A tyrosine near the start of a helix is the landmark of this site, offering a binder its ring, its hydroxyl and its backbone. It belongs to our target, a PadR family transcriptional regulator from Tissierella.

Target sequence: MISSQLLKGVLDSCILKIVSCKETYGYLIVQELNDLGLEIQEGTVYPILLRLEKKGFLKSERRTSDIGPVRKYLSITDEGLKEIERFKDEWSILENIVDKIMDIEV

Starting antibody Fv: VH: QVQLVQSGAEVKKPGASVKVSCKGSGYTFTSYPIHWVRQAPGQRLEWIGEIQPATRSTKYNQKFKGRVTLTVDISASTAYMELSSLRSEDTAVYYCARLYVRIGQRESIWGQGTLVTVSS VL: DVVMTQSPLSLPVTPGEPASISCRSSQSLVNRFGDMILNWYLQKPGQSPQLLIYGADIRASGVPDRFSGSGSGTDFTLKISRVEAEDVGVYYCMQERHEPPTFGQGTKVEIK

This is the structural model for those sequences.
């Protein structure tokens, strides 16, 4: 199990990457994350999606069926794609530093 | 192509156990949960549980109250369902499935089913 | 457990005519995002079930456009605009909003 503190800065970018692969909606995002073993609740993902849209990394479109409530579809923006690449670089650097520290012998 | 292939039909006496296998092929086995669903003759489909192969995390329908155990053998890409303390009411076809859709896959995948008959 | 109630349970049809199946849940199937967590499956004679509709109204891969889903909250409908011979079988609604996931009784569609 991964602590919520460790996930805090990472999960936003994981969600961005998932949305970048194909236009999708909240249910599918949560299912994808949980299939990977993250054990994430809707209540955690929902505010992240709102934040990512506010930052301009995602955009949304509500699509209407003839009957019933509309579904909110999410897609990646150009700024979101740039953020994914920025995060990939940052993660690679962090991973290497952490691995070196964890390998220190006394 | 993605397939789930199950073990063959079984006949059991009340009180015995049965273990059904489900071998996945054509996809990365650890990337998708395996669900188990059964269908007694003339009855509705009934969800038994699920297992996440990568973590071995399980969820069970409370109706089965510790009689069911889901396991995986990742090296064999095979999931197993074991149902113990069998009763005649457990006579059913048992399915394994990738039950729900995902972003890159908008279909379900089901095994062919395994008939388990419980009779004296 | 969430009870799923289908109507009718038996639906004899003439090829080329429309068919409509109702599904009602004992609890709302809306998630926090506003999505409807309801699926429809078809089990053709001698086959395993197959997904037709997810999210209440989205056709699964390869499903013909004569199949459509609608509804919200607790009340859902599957429609076949023009029934074909290969559409015979038992149709199930299923909710996955609440644990455990539960299925309806099934609606047997057959040619009269």
């Amino acid at each position: 199990m991964i602590s919520s503190q460790l996930l805090k800065g990472v999960l936003d970018s994981c969600i961005l990457k998932i949305v970048s692969c194909k236009e999708t909606y909240g249910y599918l995002i949560v299912q994808e994350l949980n299939d990977l073993g993250l054990e994430i609740q809707e209540g955690t993902v929902y505010p992240i999606l709102l934040r990512l849209e506010k930052k301009g990394f995602l955009k949304s479109e509500r699509r209407t069926s003839d009957i019933g409530p509309v579904r909110k579809y999410l897609s990646i923006t150009d700024e979101g794609l740039k953020e994914i690449e920025r995060f990939k670089d940052e993660w690679s650097i962090l991973e290497n530093i952490v691995d070196k520290i964890m390998d220190i012998e006394v | 192509q993605v397939q789930l292939v199950q073990s063959g039909a079984e006949v059991k006496k009340p009180g015995a156990s049965v273990k059904v296998s489900c071998k996945g092929s054509g996809y990365t086995f650890t990337s998708y949960p395996i669900h188990w669903v059964r269908q007694a003759p003339g009855q509705r489909l009934e969800w038994i549980g699920e297992i996440q192969p990568a973590t071995r995390s399980t969820k069970y329908n409370q109706k089965f109250k510790g009689r069911v155990t889901l396991t995986v053998d990742i090296s064999a890409s095979t999931a197993y369902m074991e149902l113990s303390s069998l009763r005649s009411e457990d006579t059913a076809v048992y399915y394994c499935a990738r039950l729900y859709v995902r972003i890159g896959q908008r279909e379900s995948i089901w095994g062919q089913g395994t008939l388990v008959t419980v009779s004296s | 457990d969430v009870v799923m109630t289908q109507s009718p349970l038996s639906l004899p049809v003439t090829p080329g005519e429309p068919a409509s199946i109702s599904c009602r849940s004992s609890q709302s199937l809306v998630n926090r995002f506003g999505d409807m967590i309801l699926n429809w499956y078809l089990q053709k004679p001698g086959q395993s079930p197959q997904l037709l509709i997810y999210g209440a109204d989205i056709r699964a891969s390869g499903v013909p456009d004569r199949f459509s889903g609608s509804g919200s909250g607790t009340d859902f409908t599957l429609k076949i605009s023009r029934v074909e011979a290969e559409d015979v079988g038992v149709y199930y609604c299923m909710q996955e909003r609440h644990e455990p996931p539960t299925f309806g009784q099934g609606t047997k569609v057959e040619i009269k």

Numbering runs sequentially along each chain, not by an antibody scheme. Binder residues are labelled heavy or light; all others are the target's. Every structure and effect on binding here comes from a model's prediction, not from measurement.

The landmark, Tyr27, meets light Asp35, light Ile37 and light Glu96. Each step alters the parent, meaning the best design so far.

Step 1 is light D35V + M36W + I58Q. In CDR-L1, light Asp35 lies against Tyr25 and Tyr27 and hydrogen-bonds to the Tyr27 backbone, while light Met36 rests on Pro69. In CDR-L2, light Ile58 meets Tyr25 and Arg71. Under these replacements, the interface is predicted to become much weaker. No reliable pose emerges. Valine's side chain cannot hydrogen-bond, which may contribute.

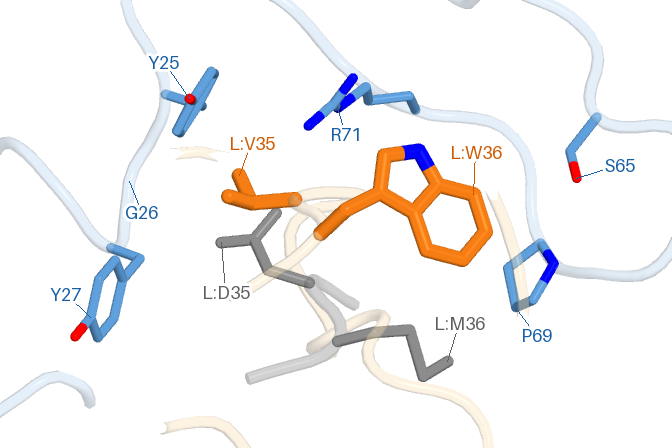
Light D35V + M36W near Tyr25, Tyr27 and Pro69, with old side chains gray, new ones orange and target residues blue. Dashes in these pictures mark polar contacts in a single prediction; the discussion ignores those that don't recur across predictions.

Step 2 combines heavy I103S + light G34Y + light M36Y. Heavy Ile103, in CDR-H3, contacts Thr24 and Leu28; light Gly34 grazes Pro69 and Val70, and light Met36 covers Pro69. From what the model says, this likely diminishes binding. The tyrosines find no new partners, and the serine only brushes Lys22. Lost hydrophobic packing plausibly outweighs a new salt bridge from light Asp35 to Arg71.

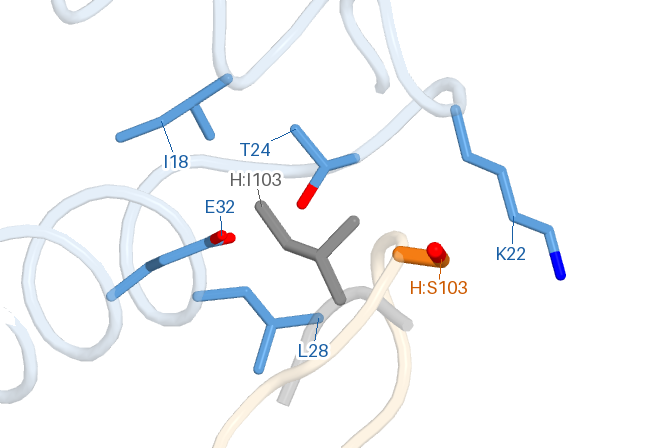
Heavy I103S near Lys22, Thr24 and Leu28.

Step 3 makes heavy Y100D + light D57G + light E96D. Heavy Tyr100 skims Tyr27 and Gln31, light Asp57 forms a salt bridge with Arg71, and light Glu96 hydrogen-bonds to Tyr27. What this does to predicted binding is weaken it greatly. The model cannot place the complex confidently. Glycine has no charge to offer Arg71, and the shorter aspartate may not reach Tyr27.

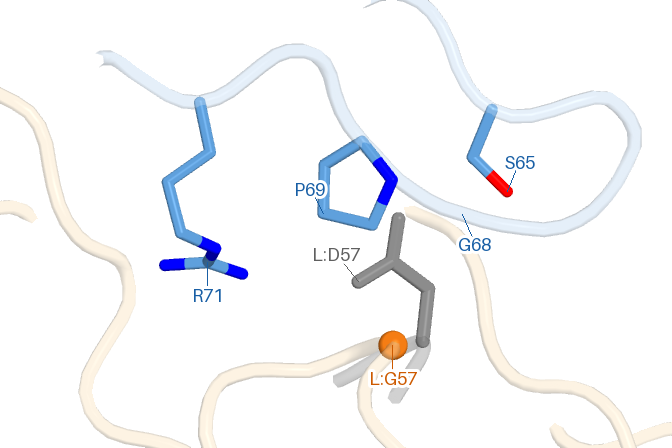
Light D57G near Pro69 and Arg71.

Step 4 tries heavy Y100M + heavy R102N + light F33A. Heavy Tyr100 makes its faint contacts, and heavy Arg102 grazes target Glu32 and Asp35. Light Phe33 nestles among Gly26, Val30, Glu42, Val45, Tyr46 and Leu49. The modelled interaction suffers. Alanine keeps only Tyr46, probably leaving this largely hydrophobic pocket underfilled, although heavy Asn102 now leans on Glu32.

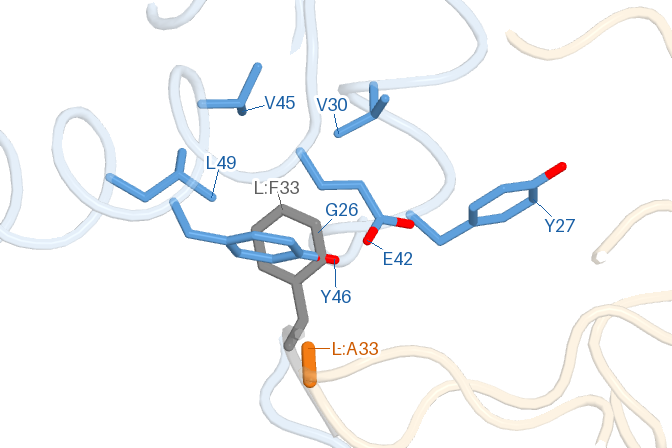
Light F33A among Val30, Val45, Tyr46 and Leu49.

Step 5 is heavy R102E + light F33T + light D35G, replacing the arginine near Glu32, the ring in the pocket and the partner of the Tyr27 backbone. Under this set, the interface is expected to become far weaker. There is no dependable pose, but lost packing, a lost hydrogen bond and repulsion between acids are all candidates.

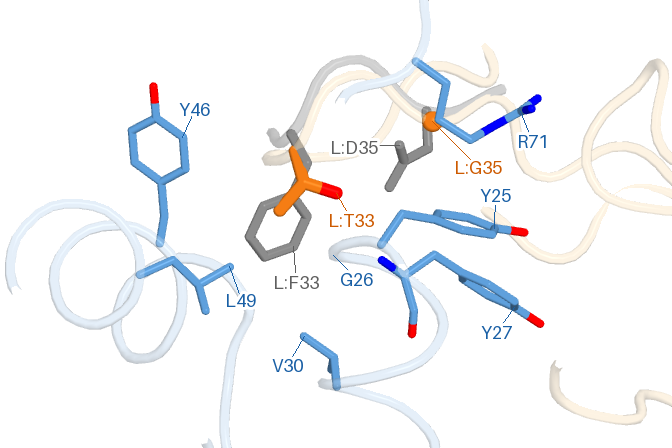
Light F33T + D35G laid onto the parent's pose, near Tyr25, Tyr27 and Tyr46.

Step 6 pairs light Y54S + D57L. Light Tyr54, in the framework, brushes Tyr25, and light Asp57 pairs with Arg71. The model says this likely diminishes binding sharply, and it settles on no clear arrangement. Putting leucine beside a charged arginine may be part of the cost.

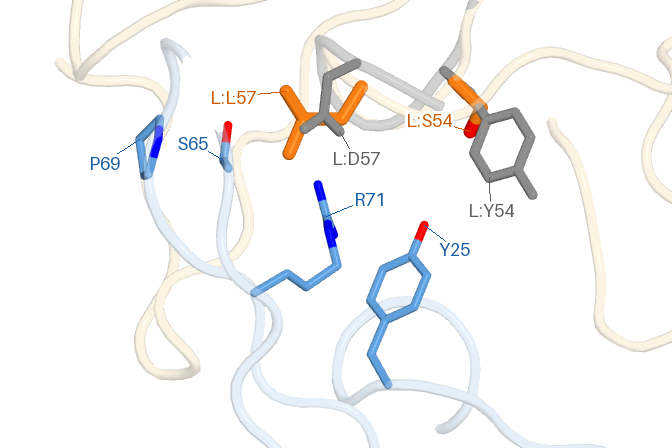
Light Y54S + D57L near Tyr25 and Arg71.

Step 7 makes light R32L + F33L. Light Arg32 contacts Gly43 and Tyr46 and bonds to Glu42 through its backbone, while light Phe33 fills the pocket. The computed effect is to weaken binding. The backbone bond survives, but light Leu33 reaches only Gly26 and Tyr46, suggesting that the pocket needs size and shape as well as hydrophobicity.

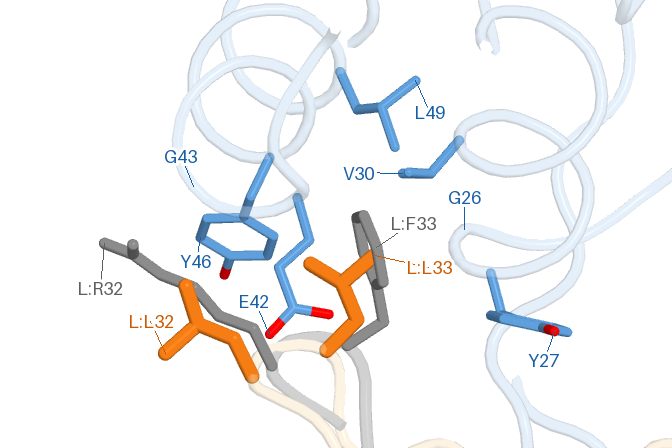
Light R32L + F33L near Gly26, Glu42 and Tyr46.

Step 8 combines heavy V101L + heavy I103Y + light R32H. Heavy Val101 grazes Leu28, heavy Ile103 sits on Thr24 and Leu28, and light Arg32 meets Glu42, Gly43 and Tyr46. The predicted interaction suffers badly. Larger side chains might crowd CDR-H3, but without a trustworthy pose the cause stays open.

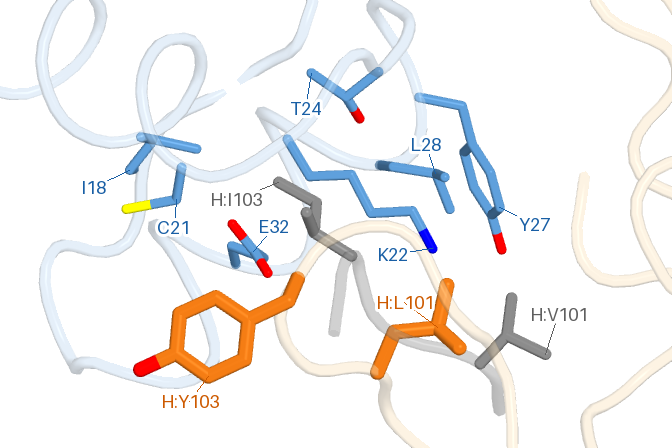
Heavy V101L + I103Y near Thr24, Leu28 and Glu32.

Step 9 tries light I37P + Y54S, where light Ile37 rests on Tyr27 and light Tyr54 skims Tyr25. Under this pair, the modelled interface becomes weaker. Proline still meets Tyr27, serine has no lasting contact, and light Asp35 gains a salt bridge to Arg71. These contacts explain little; proline may strain the loop.

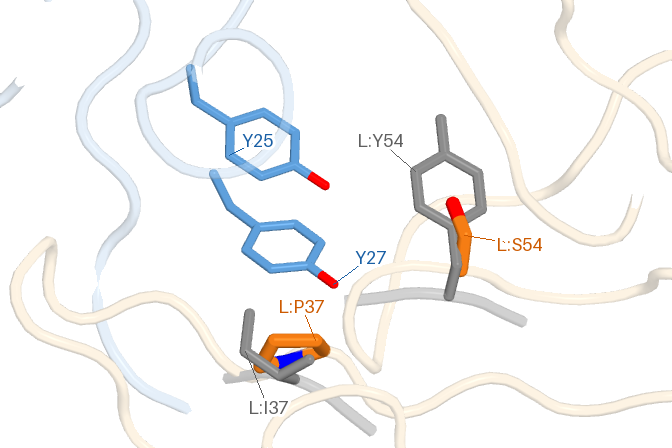
Light I37P + Y54S beside Tyr25 and Tyr27.

Step 10 is heavy Y100F + light I58F. The tyrosine lightly touches Tyr27 and Gln31, and the isoleucine lies against Tyr25 and Arg71. According to the model, this likely diminishes binding. Heavy Phe100 holds no steady contact, whereas light Phe58 keeps the old partners and adds Tyr73. With further contacts gained elsewhere, the loss has no clear explanation.

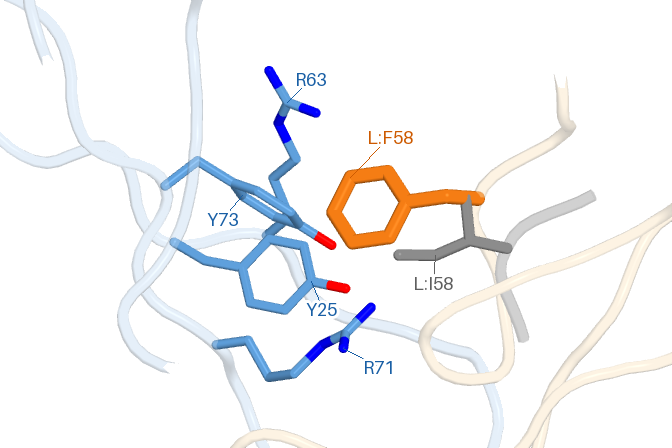
Light I58F near Tyr25, Arg71 and Tyr73.

Step 11 makes light N31D + D57S. Light Asn31 lies against Glu42, and light Asp57 balances Arg71. What this is expected to do to binding is weaken it. Light Asp31 puts a negative charge close to Glu42, and light Ser57 offers Arg71 a hydrogen bond in place of the salt bridge. Either change could worsen the electrostatic match.

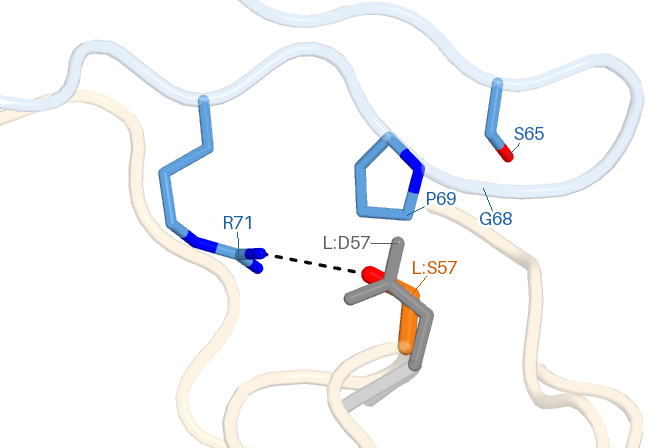
Light D57S near Ser65 and Arg71.

Step 12 pairs light N31Q + R32P, replacing neighbours that together engage Glu42, Gly43 and Tyr46. The computed interaction suffers. Glutamine hydrogen-bonds to Glu42 and Tyr46, but proline, which has no backbone NH, loses the bond to Glu42. Light Phe33 trades Gly26, Val30 and Glu42 for Leu50 and Lys72, so an unseated ring is a plausible cause.

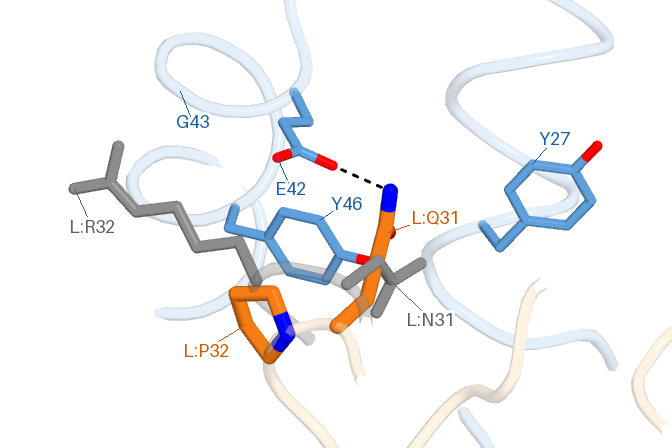
Light N31Q + R32P near Glu42, Gly43 and Tyr46.

Step 13 combines heavy R102M + heavy I103Q + light Y54W. Heavy Arg102 grazes target Glu32 and Asp35, heavy Ile103 contacts Thr24 and Leu28, and light Tyr54 brushes Tyr25. Under these replacements, the predicted interface becomes much weaker. No convincing pose results; a polar side chain against Leu28 or the lost positive charge may contribute.

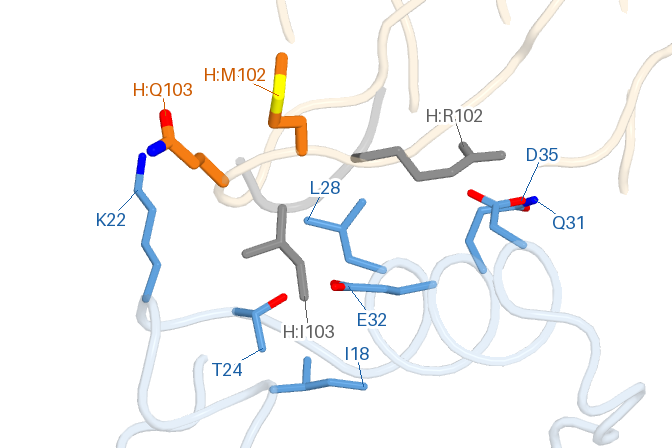
Heavy R102M + I103Q near target Leu28, Glu32 and Asp35.

Step 14 tries heavy S31N + P33K + S57N. In CDR-H1, heavy Ser31 skims target Asp35 and heavy Pro33 rests on it; in CDR-H2, heavy Ser57 grazes Glu39. From what the model says, this likely enhances binding. Heavy Lys33 spans target Asn34 and Asp35, while both new asparagines touch only lightly. Heavy Gln52 gains contact with Gly37 and a bond to the target Asp35 backbone. Lysine probably suits this acidic patch, though its share is not isolated. All three replacements enter the new parent.

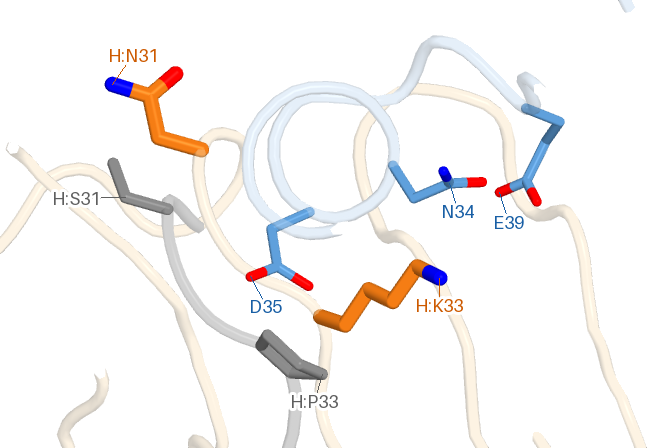
Heavy S31N + P33K near target Asn34, Asp35 and Glu39.

Step 15 is heavy N31I + light D35F. Heavy Asn31 brushes target Asp35 and Leu36, and light Asp35 bonds to the Tyr27 backbone. The predicted effect is to weaken binding greatly. Isoleucine keeps the faint contacts. Phenylalanine lies against Tyr25, Tyr27 and Arg71 but makes no hydrogen bond, and light Gly55 loses its backbone bond to Arg71. Added packing apparently cannot replace these polar links.

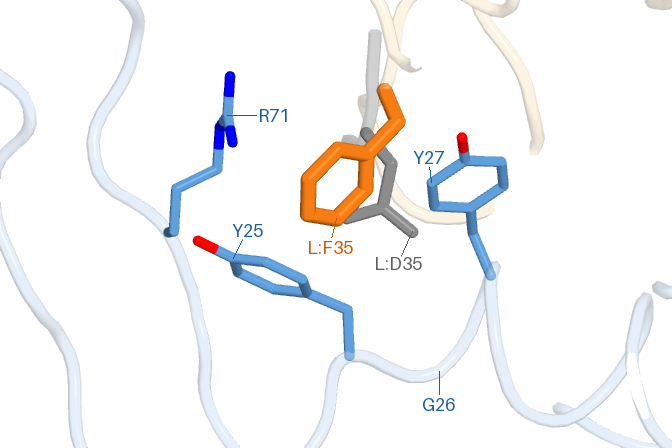
Light D35F near Tyr25, Tyr27 and Arg71.

Step 16 makes heavy V101N + R102D. In this parent, heavy Val101 contacts Leu28, Gln31 and Glu32 and bonds through its backbone to target Asp35; heavy Arg102 skims Glu32. The modelled interaction suffers severely. Both new residues merely graze Glu32. Lost valine packing and an acid facing an acidic helix are likely reasons.

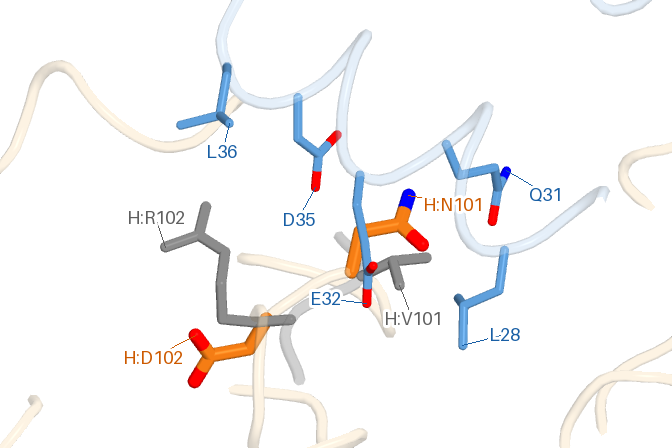
Heavy V101N + R102D near target Leu28, Glu32 and Asp35.

Step 17 pairs heavy Y100H + light R32M. Heavy Tyr100 now brushes target Asp35, and light Arg32 leans on Tyr46. Under this pair, the interface is predicted to become stronger. Histidine contacts Gln31 and hydrogen-bonds to target Asp35. Methionine lies along Glu42, Gly43 and Tyr46, with the backbone bond to Glu42 restored. Either closer fit could explain the gain, and both replacements join the parent.

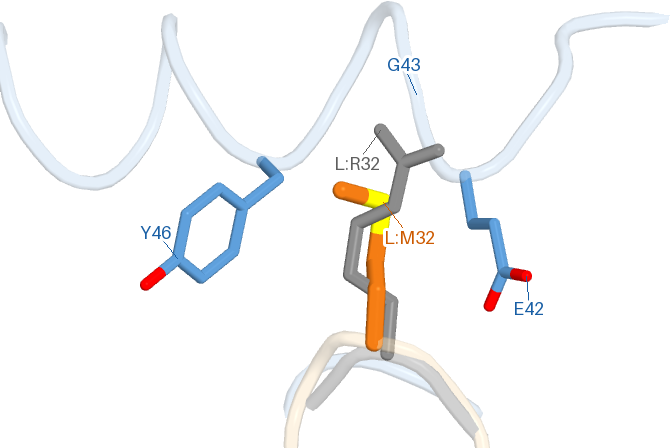
Light R32M beside Glu42, Gly43 and Tyr46.

Step 18 combines heavy Y32R + light Y54M + light E96Q. Heavy Tyr32 grazes target Asp35, light Tyr54 now rests on Leu28, and light Glu96 bonds to Tyr27. From what the model says, this likely has little effect on binding. Arginine meets target Asp35 more closely, methionine keeps Leu28, and glutamine loses the Tyr27 bond. Gains and losses may cancel, and the parent stays.

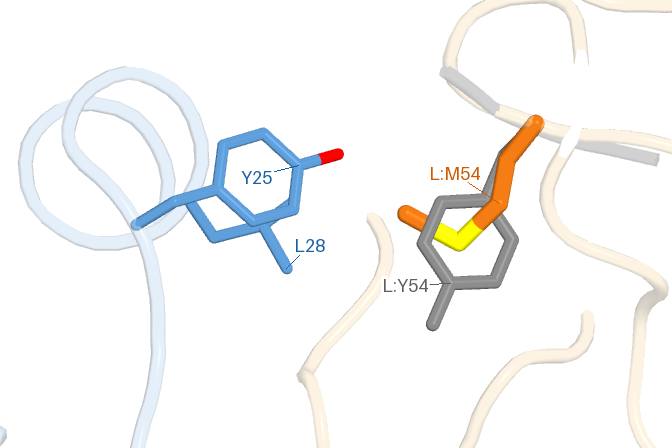
Light Y54M near Tyr25 and Leu28.

The best design is therefore that of step 17, carrying heavy S31N + P33K + S57N + Y100H and light R32M. It is predicted to bind far better than the start, with a confidently modelled interface.

Final sequence: VH: QVQLVQSGAEVKKPGASVKVSCKGSGYTFTNYKIHWVRQAPGQRLEWIGEIQPATRNTKYNQKFKGRVTLTVDISASTAYMELSSLRSEDTAVYYCARLHVRIGQRESIWGQGTLVTVSS VL: DVVMTQSPLSLPVTPGEPASISCRSSQSLVNMFGDMILNWYLQKPGQSPQLLIYGADIRASGVPDRFSGSGSGTDFTLKISRVEAEDVGVYYCMQERHEPPTFGQGTKVEIK

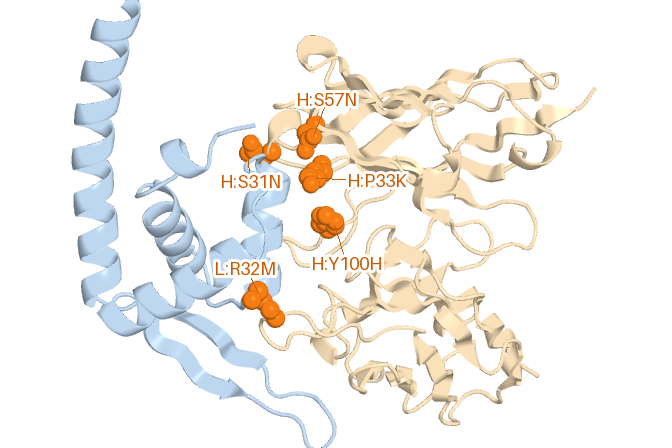
The final complex, with the target pale blue, the binder pale orange and side chains that differ from the start as orange spheres.

What does this target want? Since replacements always come in groups, each positional lesson is an inference. On the light chain, the predictions favor phenylalanine at 33 for the pocket, aspartate at 35 for the Tyr27 backbone and aspartate at 57 for Arg71. Around Glu42, they favor neutral light Asn31 and flexible light Met32, with light Arg97 supplying a salt bridge.

On the heavy chain, they favor positive charges and hydrogen-bonding groups facing the target's acids. In the final model, heavy Lys33 and heavy Asn57 engage Glu39, heavy His100 bonds to target Asp35, and heavy Arg102 bridges target Glu32 and Asp35. Beside Leu28, they favor the branched hydrophobic side chains of heavy Val101 and heavy Ile103. The predictions argue against shrinking the pocket's ring, placing acids beside Glu32 or Glu42, introducing proline at light 32 or 37, and trading the polar links to the Tyr27 backbone and Arg71 for bulk.